# Designing a minibinder for an anti-sigma factor antagonist

The target is an anti-sigma factor antagonist from Actinoplanes, or possibly one domain of it: MNTYAVAQDDDLDALVVTPLADLDRDVAEEIRPALMSAAGAGRDVVVDLHAVHLIDSAGLGLLVRAHREAKRHGAQLSLAEPSRFVQTVLHTMRLDGVFSVVGSRSGPG

The starting binder has 76 residues: QESESAFERLKAYLEKMLPKLLSEFEDDEDDEEIQERLERALEDFENAPSPFEERAAARALQDLSSDELIEFLEEQ

Co-folded model of the target and the binder:
């Protein structure tokens, strides 16, 4: 049983990392090797947040670090399907302009 | 009202989160933009929220289930 999935999306020419639980410290540490490796591969990365309703400092820190790693390799990290709560956290932290966001939703889904 | 508003709860959570994030990027020259954004967010918390900020926080917290809200409050 994985707390995340990784897949290649040929249409986007991107690696898609999908957390399957809220991004707390434990989940972030489990995903970190795969996400940072994807970000360092020099390809665009999408983090699909459709199953993520809560995010803490460890999760946010991971996303920021992965964004930086992708940028260092000439690639972009995008967030897909962030909930209203996650979007509000990002906006309040003034990070909504750092990540490219694709698709958004309200409610639990 | 009788307790902290939704914005005050979100602010308290983020005020604990911001210093941790800032310290993670403080020594990294490549993180200047992120550091500036987080520092400005921290400065914003010294100001009173606008009505729009209060409503946005309320809506965000209303979207959480009871279990999710409890977890959110415990992370403080």
């Amino acid at each position: 049983m994985n707390t995340y999935a990784v897949a290649q999306d040929d249409d986007l020419d991107a690696l898609v990392v999908t957390p399957l639980a809220d991004l707390d410290r434990d989940v972030a540490e489990e995903i970190r090797p795969a996400l940072m490796s994807a970000a360092g591969a020099g390809r665009d990365v999408v983090v699909d947040l459709h199953a993520v309703h809560l995010i803490d400092s460890a999760g946010l820190g991971l996303l920021v670090r992965a964004h930086r790693e992708a940028k260092r390799h000439g690639a972009q990290l995008s967030l897909a399907e962030p909930s209203r709560f996650v979007q509000t956290v990002l906006h309040t932290m003034r990070l909504d302009g750092v990540f490219s966001v694709v698709g958004s939703r309200s409610g639990p889904g | 009202q009788e307790s902290e508003s939704a914005f005050e709860r979100l602010k308290a959570y983020l005020e604990k989160m911001l210093p941790k994030l800032l310290s993670e990027f403080e020594d990294d020259e490549d993180d200047e933009e992120i550091q500036e954004r987080l520092e400005r967010a921290l400065e914003d918390f010294e100001n009173a929220p606008s009505p729009f900020e209060e409503r946005a926080a309320a809506r965000a917290l209303q979207d959480l289930s009871s279990d999710e809200l409890i977890e959110f409050l415990e992370e403080q």

The site includes the target's hydrophobic L54, L60, V64, F85, M93, L95 and V98, alongside its positively charged R65, R68, R72, R84 and R94. The binder covers it with four helices and their loops.

Every structure and outcome here reflects a prediction model's reading of the interface, not an experiment. Each variant swaps binder residues in the working design, the best so far, and is compared with that design.

## Variant 1

Problem. What does L21→Y in helix 1 do?

Solution. It comes out far behind in the prediction. Leucine rests against target L60, whereas the tyrosine variant has no reliable pose. The larger, polar-tipped ring may not fit this hydrophobic spot.

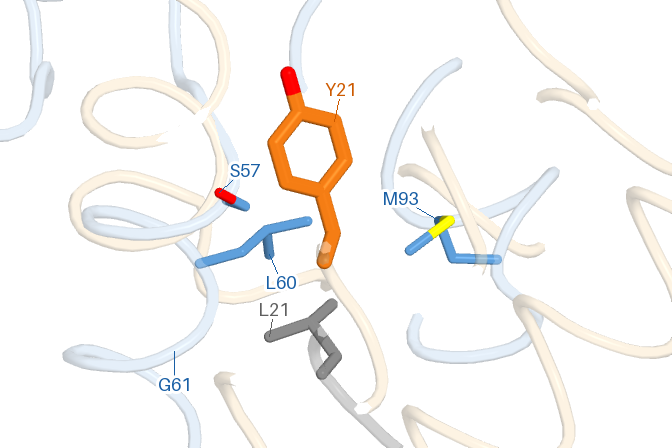
L21→Y overlaid on the earlier pose near target S57, L60 and M93, with the old side chain gray, the new one orange and target residues blue. Each close-up shows one of several predicted models, with close polar atoms joined by dashes; only those that persist from model to model count as bonds in the text.

## Variant 2

Problem. How does R37→E in helix 2 fare?

Solution. The swap is predicted to be deleterious. Arginine hydrogen-bonds to the backbone of target R94 and lies against R94, G97 and V98. Glutamate only grazes R94, and binder I34 loses target L95 and V98. Arginine's reach and hydrogen-bond donors apparently matter more than an opposite charge.

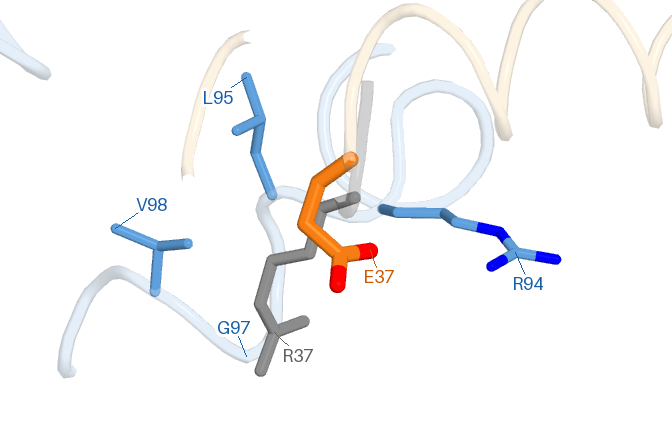
R37→E beside target R94, G97 and V98.

## Variant 3

Problem. What follows from D31→L in the first loop with D63→Q in helix 3?

Solution. The variant is far inferior by the score. The aspartates form salt bridges with target R68 and R84 respectively, which neither replacement can do. With no dependable pose, however, the cause remains open.

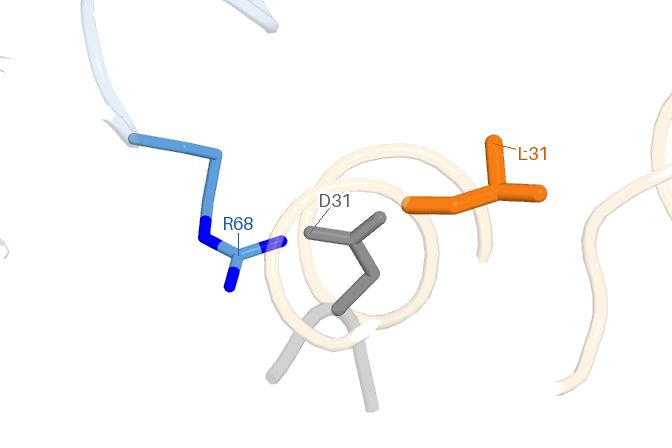
D31→L overlaid on the earlier pose near target R68.

## Variant 4

Problem. How do E24→A in helix 1 and R59→K in helix 3 compare?

Solution. A much weaker binder is expected, and placement becomes uncertain. Alanine cannot keep E24's salt bridge to target R65, while lysine retains the positive charge next to target R84. The lost bridge is a plausible cause, though not isolated.

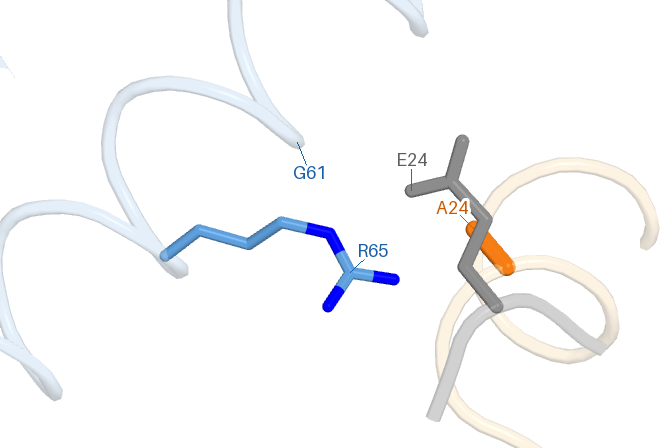
E24→A near target G61 and R65.

## Variant 5

Problem. What about R59→W alone?

Solution. It comes out behind in the prediction. Tryptophan removes the like-charge pairing with target R84 and lies against R84 and Q87. Binder Q62 gains a hydrogen bond to R84, but binder L61 loses target F85. That lost hydrophobic contact may outweigh the gains.

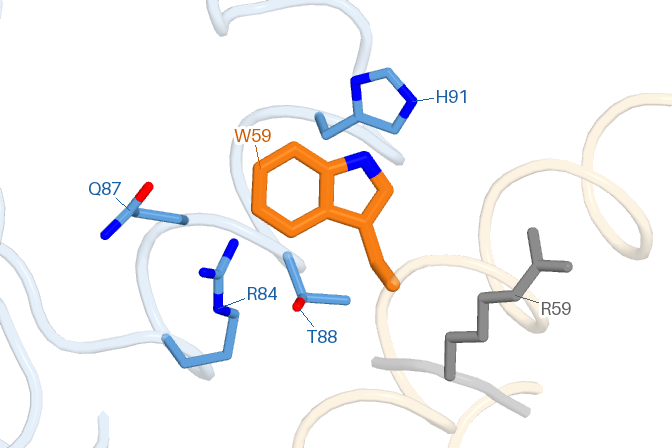
R59→W near target R84, Q87 and T88, with the old binder overlaid on the new pose.

## Variant 6

Problem. What do F45→L in helix 2 and E75→K near the C-terminus do?

Solution. The pair is predicted to be beneficial and enters the working design. The contacts do not explain why. Leucine only brushes target T92, where phenylalanine packed, and position 75 has no steady contact either way. Binder D30 even loses its salt bridge to target R72.

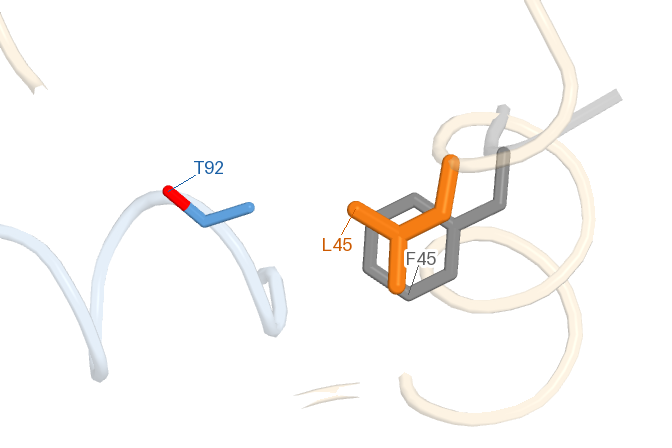
F45→L beside target T92.

## Variant 7

Problem. How do R9→M in helix 1, D27→G and S50→A in loops, and Q62→Y in helix 3 fare?

Solution. They are inferior by the score. None of these positions holds a steady target contact, before or after. Binder L10 gains target F85, but binder F25 and L38 lose target R68 and M93 respectively, suggesting an indirect shift in packing.

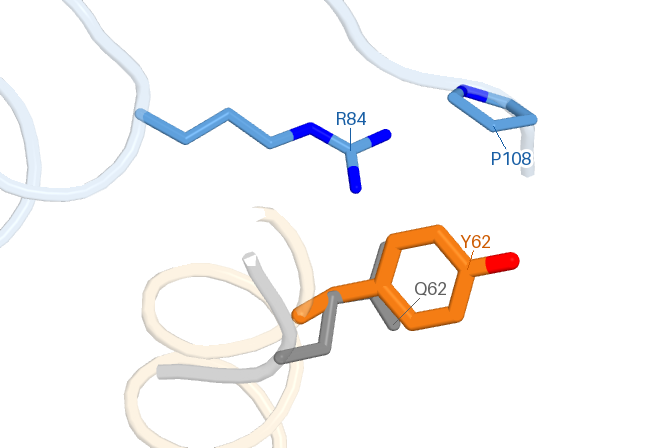
Q62→Y near target R84 and P108.

## Variant 8

Problem. What happens with I34→Y and L38→F in helix 2?

Solution. The prediction puts this variant far behind, without a trustworthy pose. I34 sits against target V64 and V98, and L38 against target M93 and L95. Two aromatic rings may overfill a patch that suits aliphatic side chains.

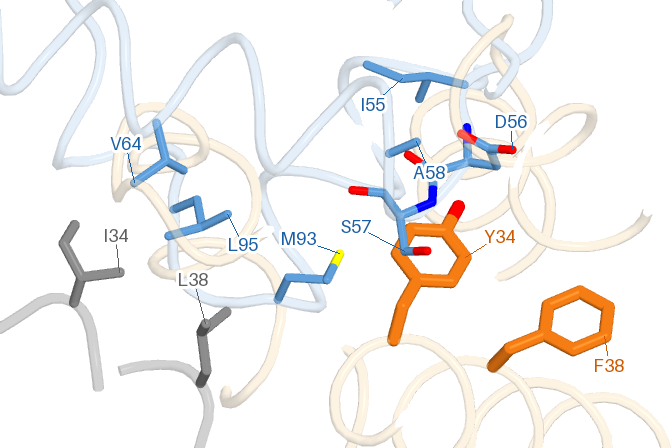
I34→Y and L38→F overlaid on the earlier pose near target V64, M93 and L95.

## Variant 9

Problem. How do A60→S in helix 3 and L64→A just beyond it compare?

Solution. The variant is expected to be a weaker binder. Serine keeps alanine's contacts with target F85 and T88 and adds a hydrogen bond to T88. Shortening L64 forfeits packing on target L54 and F85, the likelier source of the loss.

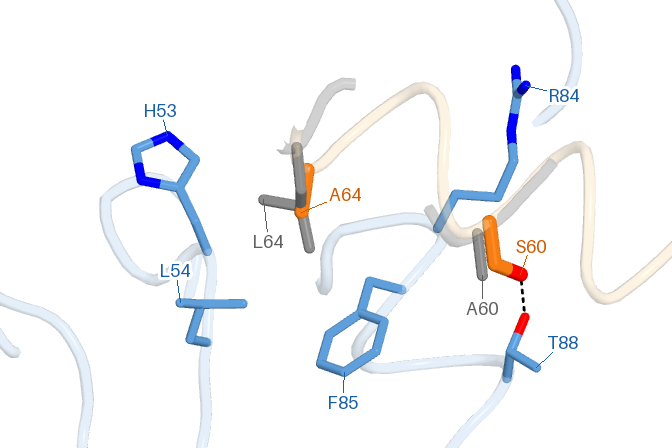
A60→S and L64→A near target L54, F85 and T88.

## Variant 10

Problem. What does K20→V in helix 1 do?

Solution. It comes out ahead in the prediction and is carried forward. Lysine hardly reaches target S57, whereas valine packs against it. Binder L21 also gains S57, and binder Q76 hydrogen-bonds to its backbone. A compact, uncharged side chain seems to let the binder settle closer.

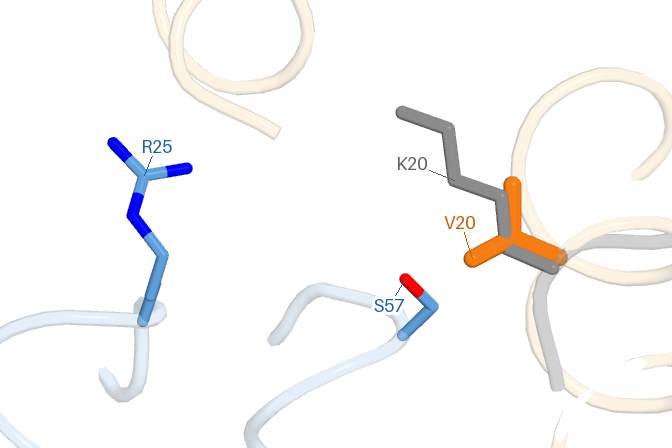
K20→V near target R25 and S57.

## Variant 11

Problem. How do E24→R, D28→E, E33→H and R59→E, spread from helix 1 to helix 3, fare?

Solution. They are predicted to be strongly deleterious, leaving no reliable pose. E24 hydrogen-bonds through the backbone with target R65, D28 pairs with target R68, E33 has no steady partner, and R59 neighbors target R84. Placing arginine opposite R65 may cause repulsion, but the four effects cannot be separated.

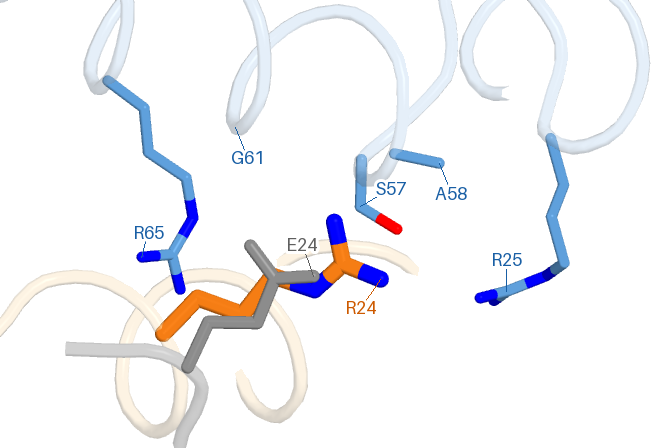
E24→R near target S57, G61 and R65.

## Variant 12

Problem. What about E71→R in helix 4?

Solution. The swap is predicted to be neutral and is not kept. Glutamate has no steady contact, while arginine forms a salt bridge with target D22. Other bridges appear too, but binder F72 loses target D22 and D24, and binder L69 loses target F85. Gains and losses may cancel.

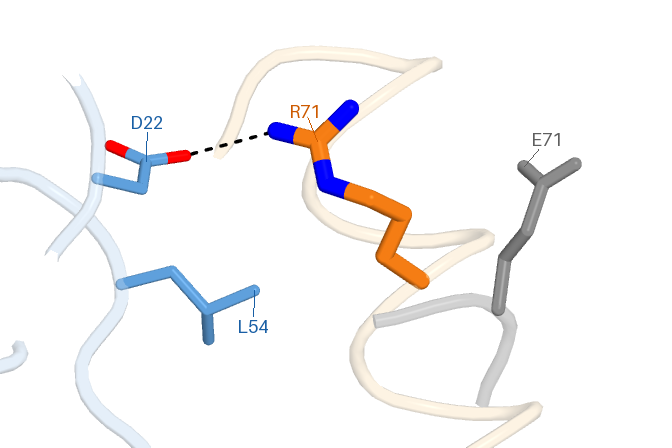
E71→R near target D22 and L54.

## Variant 13

Problem. What follows from R40→K in helix 2, A60→V and L61→W in helix 3, and L69→Q in helix 4?

Solution. The variant is inferior by the score. Positions 40 and 60 keep their packing partners. However, binder positions 61, 64 and 69 all lose target F85, with Q69 meeting target L54 instead. Uncovering that ring probably costs more than the gains elsewhere return.

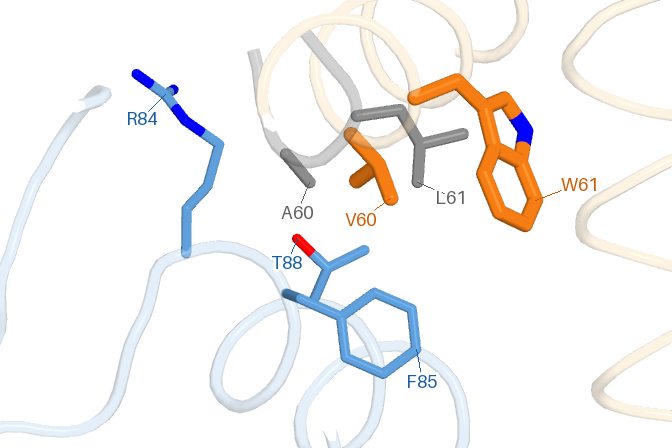
A60→V and L61→W near target R84, F85 and T88.

## Variant 14

Problem. How do D30→E and D31→L in the first loop fare with D63→Q and E71→R?

Solution. A stronger binder is expected, and all four join the working design. D30 only grazes target R68, whereas the longer glutamate bridges to both R68 and R72. L31 adds hydrophobic contact with target V64. Two previously unengaged positions also contribute contacts: Q63 hydrogen-bonds to the backbone of target R84 and F85, and R71 pairs with target D22 and packs on L54.

D31→L and D63→Q fared badly in variant 3, so context matters. Here D28 and E30 supply charge near target R68, perhaps freeing position 31 to be hydrophobic. No single swap can claim the credit.

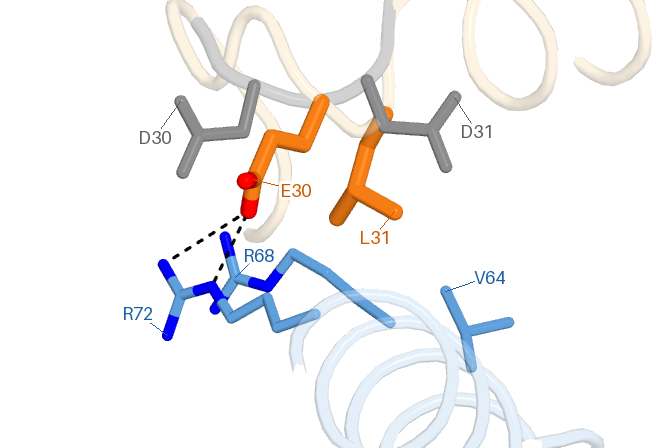
D30→E and D31→L near target V64, R68 and R72.

## Variant 15

Problem. What does F52→P in helix 3 do?

Solution. It falls far behind in the prediction, with no dependable placement. F52 has no steady target contact, so the cause is probably internal: proline may distort the helix, or the fold may need the ring.

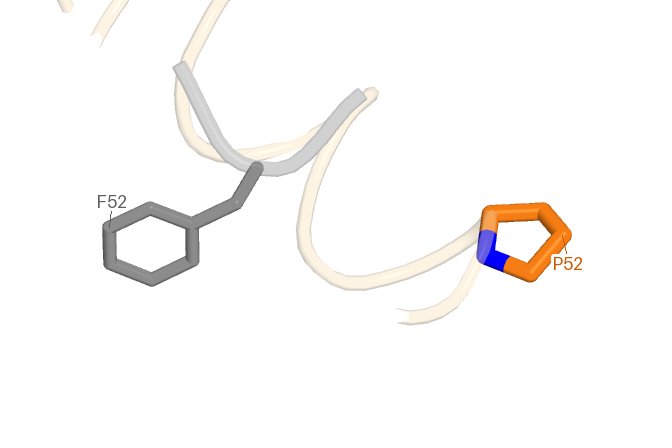
F52→P overlaid on the earlier pose, with no target residue close enough to draw.

## Variant 16

Problem. How do L18→F and L21→Y in helix 1 compare when joined by R40→Q and A41→V in helix 2?

Solution. The set is far inferior by the score, and its pose is uncertain. L18 and A41 meet target M93, L21 meets target S57 and L60, and R40 only brushes target R94. Three swaps add bulk at packed positions, and L21→Y was already very costly alone.

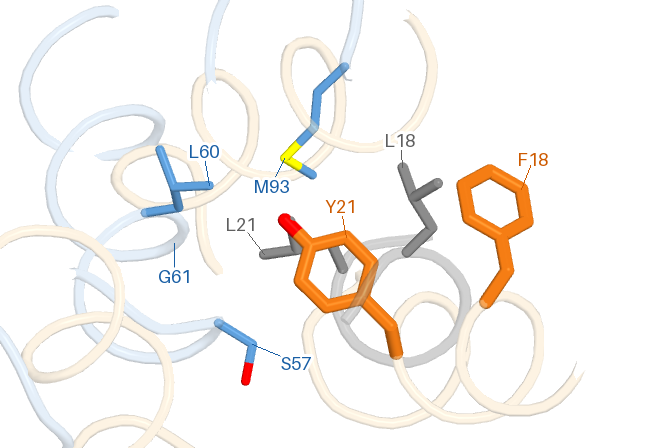
L18→F and L21→Y overlaid on the earlier pose near target S57, L60 and M93.

## Variant 17

Problem. What happens with L31→H, R37→W, F72→V and K75→D, spread from the first loop to the tail?

Solution. The variant is expected to be a much weaker binder. H31 loses target V64 and scarcely reaches R68. W37 keeps target V98 but loses the backbone hydrogen bond to R94. V72 keeps target F85 but loses L54, and D75 gives up faint contacts with target D24 and D56. These losses probably add up.

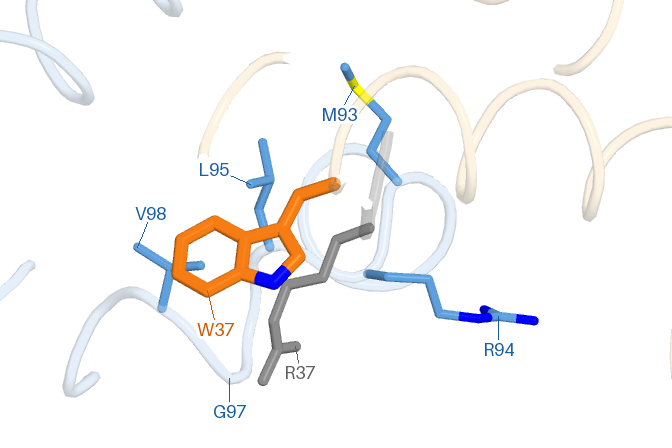
R37→W near target R94, G97 and V98.

## Variant 18

Problem. How do L18→A in helix 1 and L61→I in helix 3 fare?

Solution. They are predicted to be strongly deleterious, and no reliable pose emerges. The leucines contact target M93 and F85 respectively. Alanine may leave a gap, while isoleucine branches nearer the backbone and may fit poorly.

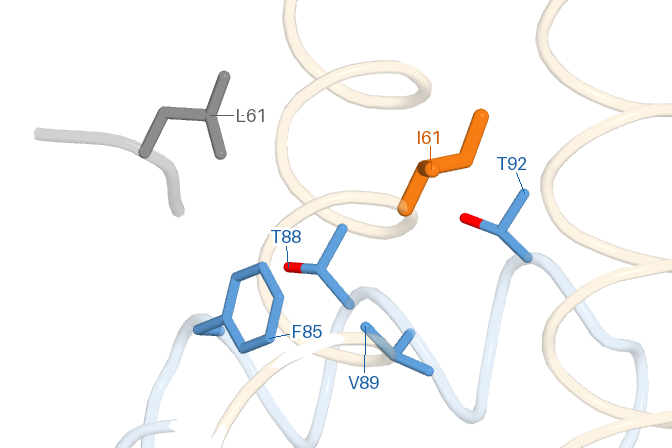
L61→I overlaid on the earlier pose near target F85, T88 and V89.

## Variant 19

Problem. What about D28→N in the first loop with L61→I?

Solution. This pair comes out far behind in the prediction, with placement unresolved. Asparagine lacks the charge for D28's salt bridge to target R68. L61→I, beside target F85, is shared with variant 18 and is therefore suspect, but it is never tested alone.

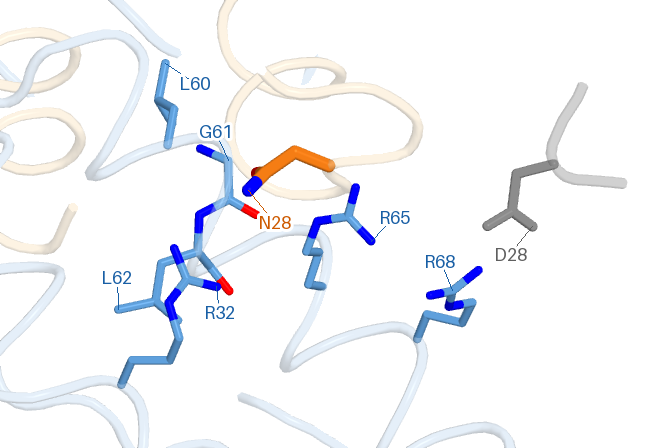
D28→N overlaid on the earlier pose near target R65 and R68.

## The final design

The best design is variant 14, carrying K20→V, D30→E, D31→L, F45→L, D63→Q, E71→R and E75→K. It comes out far ahead of the start in the prediction, with a confidently modelled interface.

Its sequence is: QESESAFERLKAYLEKMLPVLLSEFEDDEELEEIQERLERALEDLENAPSPFEERAAARALQQLSSDELIRFLEKQ

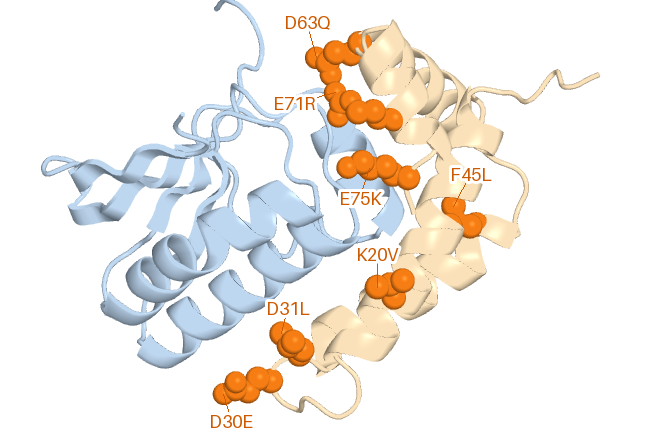
The final complex, with the target pale blue, the binder pale orange and side chains that differ from the start as orange spheres.

## What this target wants

The predictions favor closely fitted hydrophobic side chains. Binder M17, L18, L21, F25, I34, L38 and A41 cover the patch around target L60, V64, M93 and L95, with compact V20 against target S57. Binder A60, L61, L64 and F72 surround target F85, the last two also reaching L54.

Around these patches, the predictions favor acidic binder residues at 24, 28 and 30, facing target R65, R68 and R72. They also favor arginine at binder position 37 for its hydrogen bond to the target backbone. Binder L31, Q63 and R71 are supported only in combination with E30.

The changes to avoid, by these predictions, are aromatic bulk at binder position 21 and probably at 34 or 38, proline at 52, and anything that uncovers target F85. A new salt bridge or hydrogen bond does not guarantee a better computed design when existing packing is lost.